# Mutating a helical minibinder against a bacterial LytTR domain

The starting design is a 67-residue minibinder with two helices, set against a bacterial HTH LytTR-type domain-containing protein.

Starting design: DKKEELKRQFQHLQIMFSLIIEDFEEVLKEGGGGEKREKKLAKIRKDFEIFLKRFYKFLKKLEEFLQ

Target: MWVLQRNREREVLIQTGDTVVKIPVSQILYIEKSKNYLEYHTRDQVYRIRGTIADVEDAFRKEGFSKCISGCLVNLKYVTKASKDTVWLSDITLPISRQRRNGFKEDLMRYMGGGY

Predicted complex (target, then binder):
């Protein structure tokens, strides 16, 4: 028997066609805008749901996400490397806009310095 | 798993340090003075203090793992 220390705080309900799927926020690597949809990228697949970054930004910032460009929220949990204009999630690379450079780096430093 | 946690904590330290180094390089490159340079240097000092605090915690955990 193992000691249960789980704190499942948030799940996202994703409607894909006729199916509704609940995914833990912790499994989302990044969220990217595509026209009128948000793409929720996980390790295994991409889920699309109508919406805008503005609609979800505040909620996901509370879950450890930060905006690298206007159309993309990155789960800081998965960042493996960063530079002034690029962030890496292992083999995935995402740009950091000039407008977000300082804010994103501050969020990342805070996350890495306050972790666990 | 303690081993994987140590690897993750070390990776976080690597990222924090790289961000501090990037800021330091920008200060050297700009050459300008004044308020902006002074503010960035203060930020570098603050961030480095946070880094050192986390680095010390990492060393303590590493010592426990090696026991």
């Amino acid at each position: 028997m193992w000691v249960l220390q789980r704190n499942r705080e948030r799940e996202v309900l994703i409607q894909t066609g006729d199916t509704v799927v609940k995914i833990p926020v912790s499994q989302i690597l990044y969220i990217e805008k595509s026209k009128n949809y948000l793409e929720y990228h996980t390790r295994d697949q991409v889920y699309r749901i109508r919406g805008t970054i503005a609609d979800v930004e505040d909620a996901f910032r509370k879950e450890g996400f930060s905006k690298c460009i206007s159309g993309c929220l990155v789960n800081l949990k998965y960042v493996t490397k960063a530079s002034k204009d690029t962030v890496w999630l292992s083999d995935i690379t995402l740009p950091i806009s000039r407008q977000r450079r300082n804010g994103f780096k501050e969020d990342l430093m805070r996350y890495m310095g306050g972790g666990y | 798993d303690k081993k994987e946690e140590l690897k993750r904590q070390f990776q976080h330290l690597q990222i924090m340090f790289s961000l501090i180094i990037e800021d330091f390089e920008e200060v050297l490159k700009e050459g300008g003075g004044g308020e902006k340079r002074e503010k960035k240097l203060a930020k570098i000092r603050k961030d480095f203090e946070i880094f050192l605090k986390r680095f010390y915690k990492f060393l303590k955990k590493l010592e426990e793992f090696l026991q």

Binder helix 1 makes most of the contacts. Its Ile15, Met16 and Leu19 cover a largely hydrophobic patch that includes target Leu108, Met109 and Met112, while its Glu22 and Asp23 pair with target Lys105. From helix 2, Asp47 touches target Met109. Throughout, residues numbered up to 67 are the binder's, and higher numbers are the target's.

Every structure and outcome here is a computer prediction, not a laboratory measurement. Each step is compared with the baseline, the best design so far.

## Lys43 to Ser and Arg54 to Phe

Q: What happens when helix 2 gives up two positive charges?

A: The pair is predicted to strengthen binding and enters the baseline. Arg54 only grazed target Gly113, whereas Phe54 rests on it, plausibly because glycine leaves room for a ring. Ser43, unlike the lysine, brushes target Lys105, and Asp47 gains a salt bridge to that residue. Neither mutation can be credited separately.

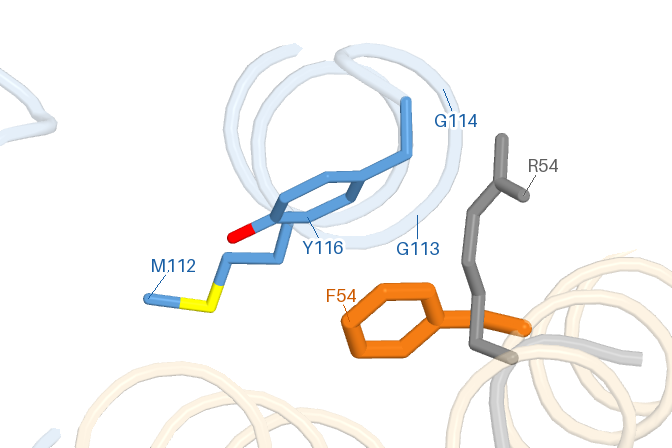
Arg54 to Phe near target Met112, Gly113 and Tyr116, with the old side chain gray, the new one orange and target residues blue. Only one of the repeated predictions is pictured each time, with dashes for its possible hydrogen bonds; the description keeps to bonds found in a majority of the models.

## Gln11 to Met and Glu26 to Ile

Q: How do two hydrophobic replacements on helix 1 fare?

A: Predicted affinity is about the same, so the baseline stays. Met11 still lies against target Thr80 but loses glutamine's hydrogen bond to its backbone. Ile26 gives up a salt bridge with target Lys84. Together, these polar contacts appear replaceable.

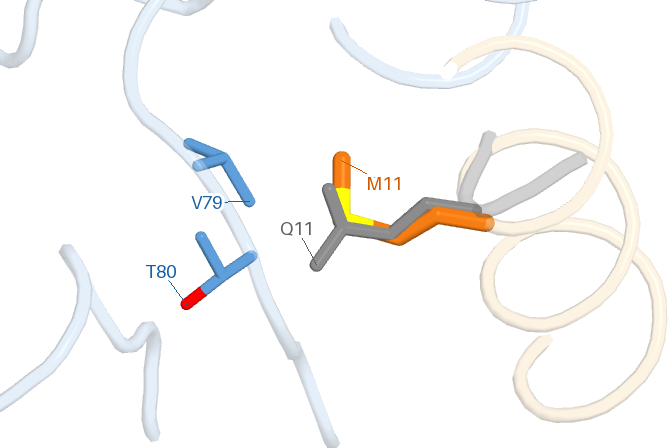
Gln11 to Met beside target Val79 and Thr80.

## Gln11 to His

Q: Can another polar residue stand in for glutamine?

A: This variant is predicted to bind worse and is dropped. His11 keeps the backbone hydrogen bond but no longer packs against target Thr80. Since methionine kept that packing and was tolerated, a flexible fit may matter more than the bond.

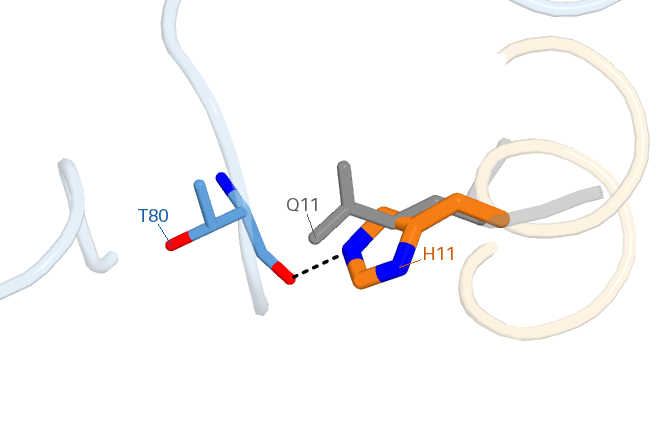
Gln11 to His beside target Thr80.

## Ile15 to Phe and Met16 to Trp

Q: What do aromatic rings do in the middle of helix 1?

A: They are predicted to destabilize the complex greatly and are discarded. Ile15 spanned target Val79 to Lys81 and Met112, while Met16 covered Met109, Met112 and Gly113. The variant has no reliable placement, so crowding is only a guess.

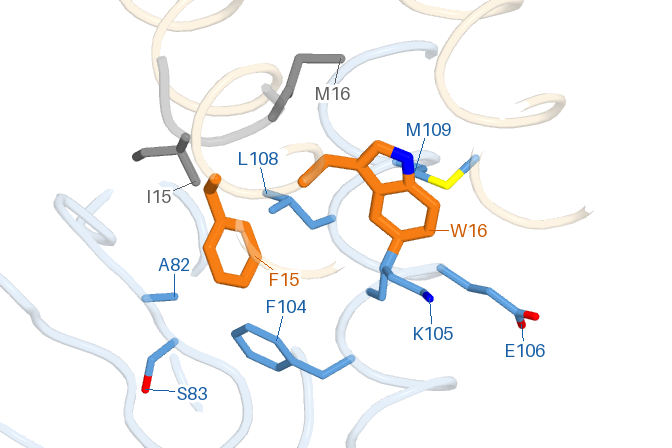
Ile15 to Phe and Met16 to Trp near target Phe104, Leu108 and Met109.

## Leu52 to Ser

Q: What follows from a smaller, polar residue in helix 2?

A: The predicted effect is positive, and Ser52 joins the baseline. Neither side chain makes lasting contact with the target, so the contacts do not explain the gain.

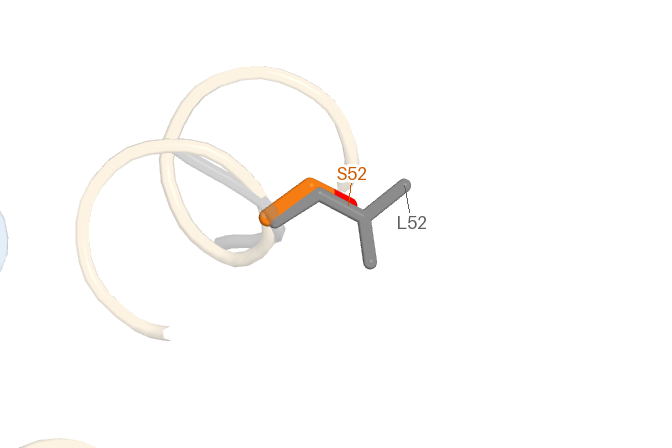
Leu52 to Ser, with no target residue near enough to draw.

## Met16 to Gln and Lys29 to Arg

Q: How does a polar swap combine with one that conserves charge?

A: Predicted affinity is far lower, and neither is kept. The variant cannot be positioned with confidence. Lys29 had no stable target contact, so suspicion falls on placing a polar amide between target Met109 and Met112.

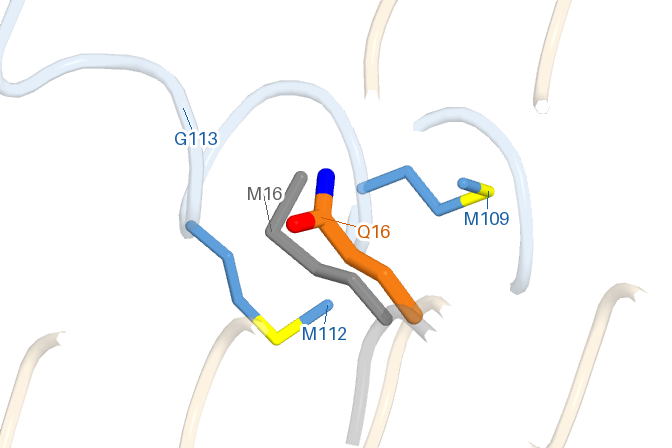
Met16 to Gln near target Met109, Met112 and Gly113.

## Gln9 to Met and His12 to Tyr

Q: What happens with less polar side chains early in helix 1?

A: The pair is predicted to stabilize the complex greatly and becomes part of the baseline. Gln9 had no lasting contact, but Met9 meets target Tyr116. Tyr12 retains histidine's contact with Met112 and also reaches Tyr116. Binder Glu5 and Arg8 gather on that ring too, and Arg8 hydrogen-bonds to the Val79 backbone. Enclosing the target's terminal tyrosine probably explains the pair's gain.

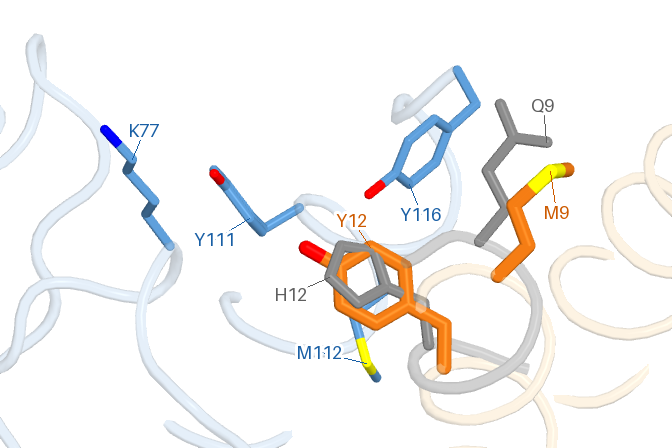
His12 to Tyr and Gln9 to Met near target Tyr111, Met112 and Tyr116.

## Lys46 to Tyr

Q: Does exchanging this charge for a ring matter?

A: The predicted effect is roughly neutral, leaving the baseline unchanged. Lys46 paired with target Glu106 but sat near the positive Arg110, which Tyr46 only skims. Losing an attraction and a repulsion may cancel out.

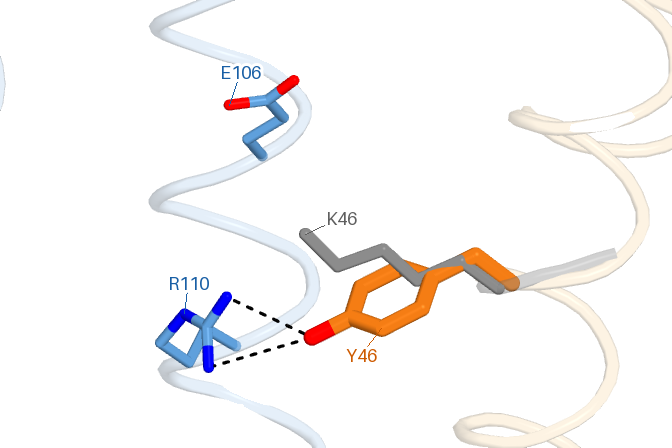
Lys46 to Tyr beside target Glu106 and Arg110.

## Glu22 to Asn and Asp47 to Asn

Q: What if two acids become amides?

A: The variant is predicted to bind about equally well and is not adopted. Asn22 loses glutamate's packing on target Ser83 and Lys84 and its hydrogen bond to the Lys84 backbone. Asn47 loses the Lys105 salt bridge but still lies against Met109. Neither charge seems essential.

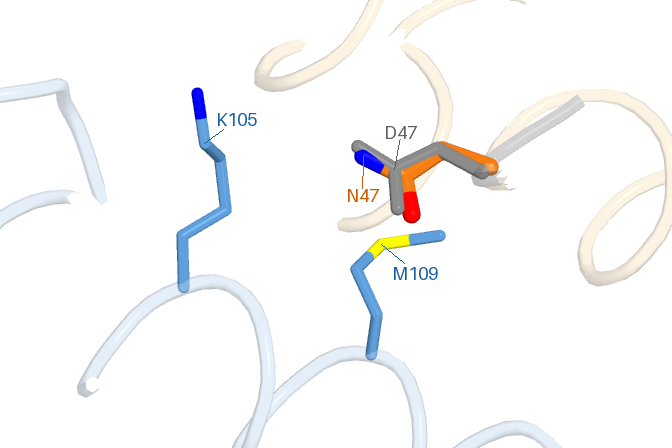
Asp47 to Asn near target Lys105 and Met109.

## Leu19 to Lys

Q: How does position 19 take a positive charge?

A: Lysine is predicted to weaken binding severely, so leucine stays. Leu19 nestled among target Ala82, Ser83 and Lys105, and the variant has no dependable binding mode. Burying a charge beside another lysine is probably costly.

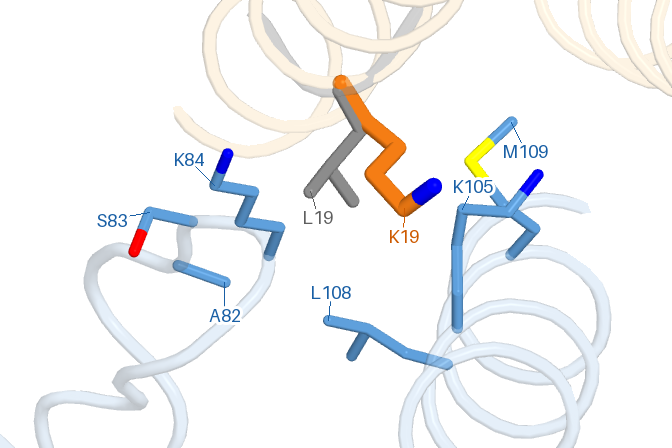
Leu19 to Lys, overlaid on the baseline's pose, near target Ala82, Ser83 and Lys105.

## Met9 to Gln and Asp47 to Ser

Q: What comes of restoring glutamine while shortening residue 47?

A: The predicted effect is strongly negative, and both are dropped. Gln9 loses methionine's contact with target Tyr116, while binder Arg8 loses its hydrogen bonds to the Lys77 and Val79 backbones. Ser47 gives up the Lys105 salt bridge and scarcely reaches Met109. Asn47 managed without that bridge, so lost packing at either site is the likelier cause.

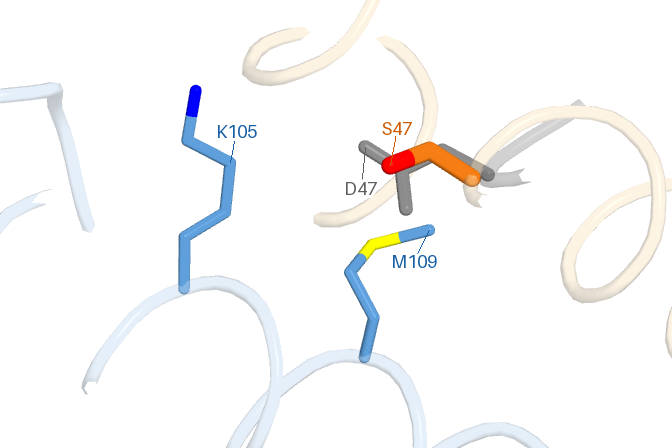
Asp47 to Ser near target Lys105 and Met109.

## Leu19 to Gln and Glu22 to Arg

Q: How does an amide fare alongside a charge reversal?

A: This design is predicted to bind far worse and is set aside. No trustworthy pose emerges. Glutamine may suit leucine's hydrophobic seat poorly, and arginine could be repelled by target Lys84 and Lys105.

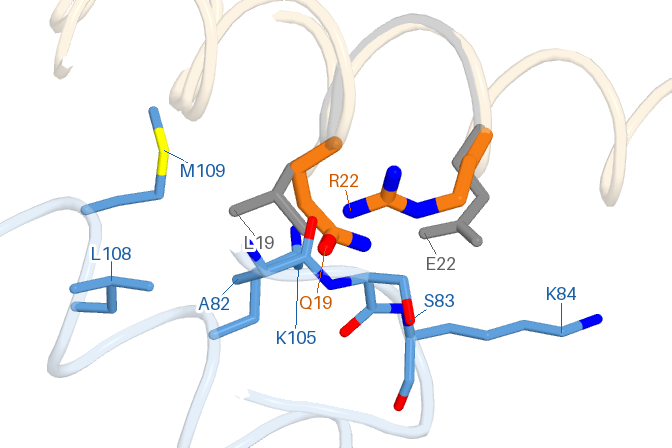
Leu19 to Gln and Glu22 to Arg, overlaid on the baseline's pose, near target Ser83, Lys84 and Lys105.

## Met16 to Tyr

Q: What does a ring do here on its own?

A: Predicted affinity is much lower, so methionine remains. Tyr16 keeps the contacts with target Met109 and Met112 and adds Lys105. However, binder Ile15 leaves Met112, and Glu5 and Arg8 leave Tyr116. Although Tyr12 gains contacts, the bulkier residue seems to shift helix 1 unfavorably.

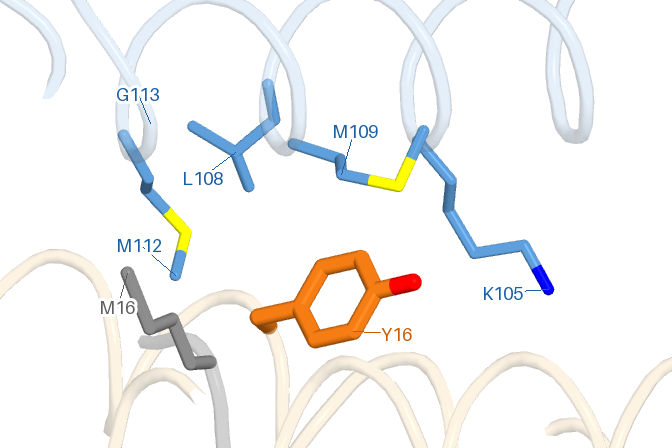
Met16 to Tyr near target Lys105, Met109 and Met112.

## Leu19 to Gln and Ile20 to Met

Q: What happens when Gln19 comes with a different partner?

A: The pair is predicted to weaken binding and is not kept. Gln19 hydrogen-bonds to the target Ala82 backbone and still touches Lys105, but loses leucine's packing on Ala82 and Ser83. Met20, like isoleucine, only grazes Met109. The new bond apparently cannot repay the lost packing.

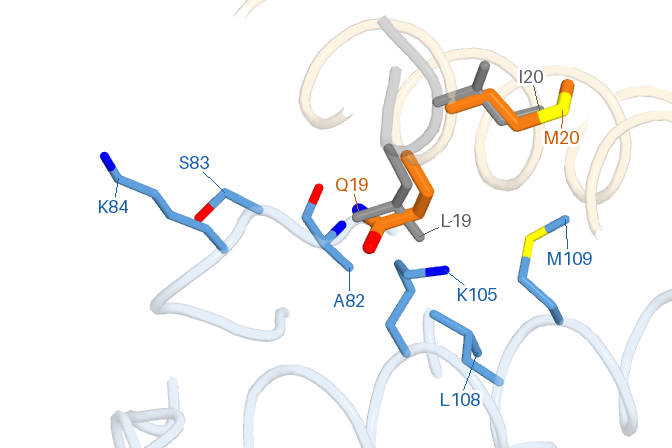
Leu19 to Gln and Ile20 to Met near target Ala82, Lys105 and Met109.

## Leu19 to Trp and Asp47 to Phe

Q: What about one aromatic residue on each helix?

A: They are predicted to destabilize the complex sharply, and the baseline holds. Trp19 newly reaches target Phe104, Leu108 and Met109, while Phe47 trades the Lys105 salt bridge for packing on Lys105 and Glu106. Elsewhere, binder Arg8, Glu26 and Ser43 lose contacts, suggesting that the bulk disturbs the wider fit.

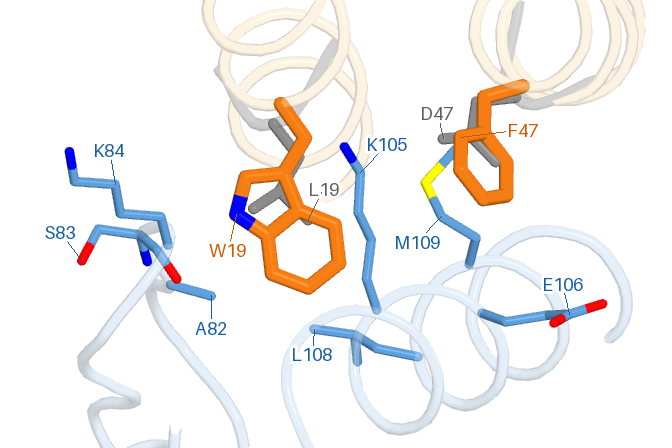
Leu19 to Trp and Asp47 to Phe near target Lys105, Leu108 and Met109.

## Gln11 to Lys and Met16 to Ala

Q: How does an added charge combine with a trimmed side chain?

A: The predicted effect is strongly negative, so neither is retained. Lys11 loses the backbone hydrogen bond to target Thr80 and hardly touches it. Ala16 still contacts Met109 and Met112 but presumably fills less space. Binder Arg8 also loses its hydrogen bonds to the target backbone. Either mutation could be responsible.

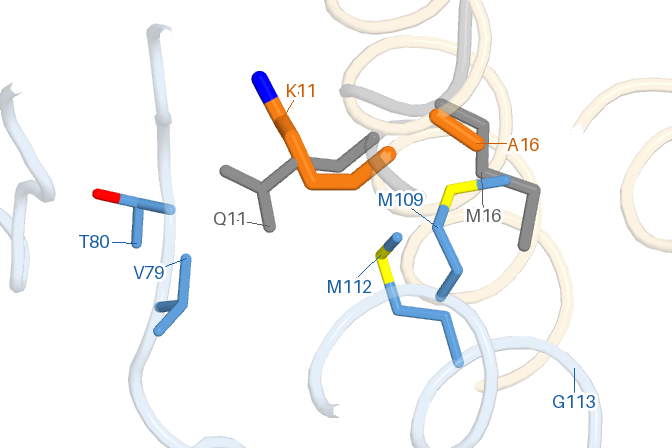
Met16 to Ala and Gln11 to Lys near target Thr80, Met109 and Met112.

## The resulting design and what the target wants

The best design carries Gln9 to Met, His12 to Tyr, Lys43 to Ser, Leu52 to Ser and Arg54 to Phe. It is predicted to bind far better than the start, with a confidently modelled interface.

Final design: DKKEELKRMFQYLQIMFSLIIEDFEEVLKEGGGGEKREKKLASIRKDFEIFSKFFYKFLKKLEEFLQ

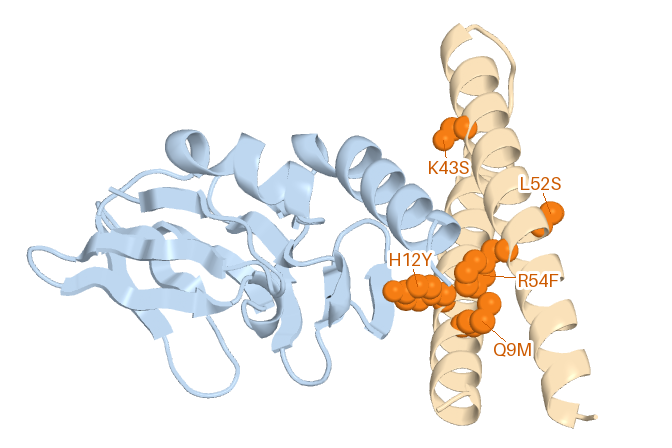
The final complex, with the target pale blue, the binder pale orange and side chains that differ from the start as orange spheres.

The predictions favor medium-sized hydrophobic side chains at the center: Met16 on target Met109 and Met112, Leu19 against Ala82, Ser83 and Lys105, and probably Ile15 on Thr80 and Met112. They also favor surrounding target Tyr116 with Met9, Tyr12 and Phe54, with Arg8 bonding to the nearby target backbone. Position 11 seems to need a flexible, uncharged residue against Thr80, and position 47 may suit aspartate or asparagine against Met109.

The charges at binder positions 22, 26, 46 and 47 appear negotiable. What the predictions discourage is putting polar, charged or bulky aromatic residues at 16 and 19, even when they add contacts.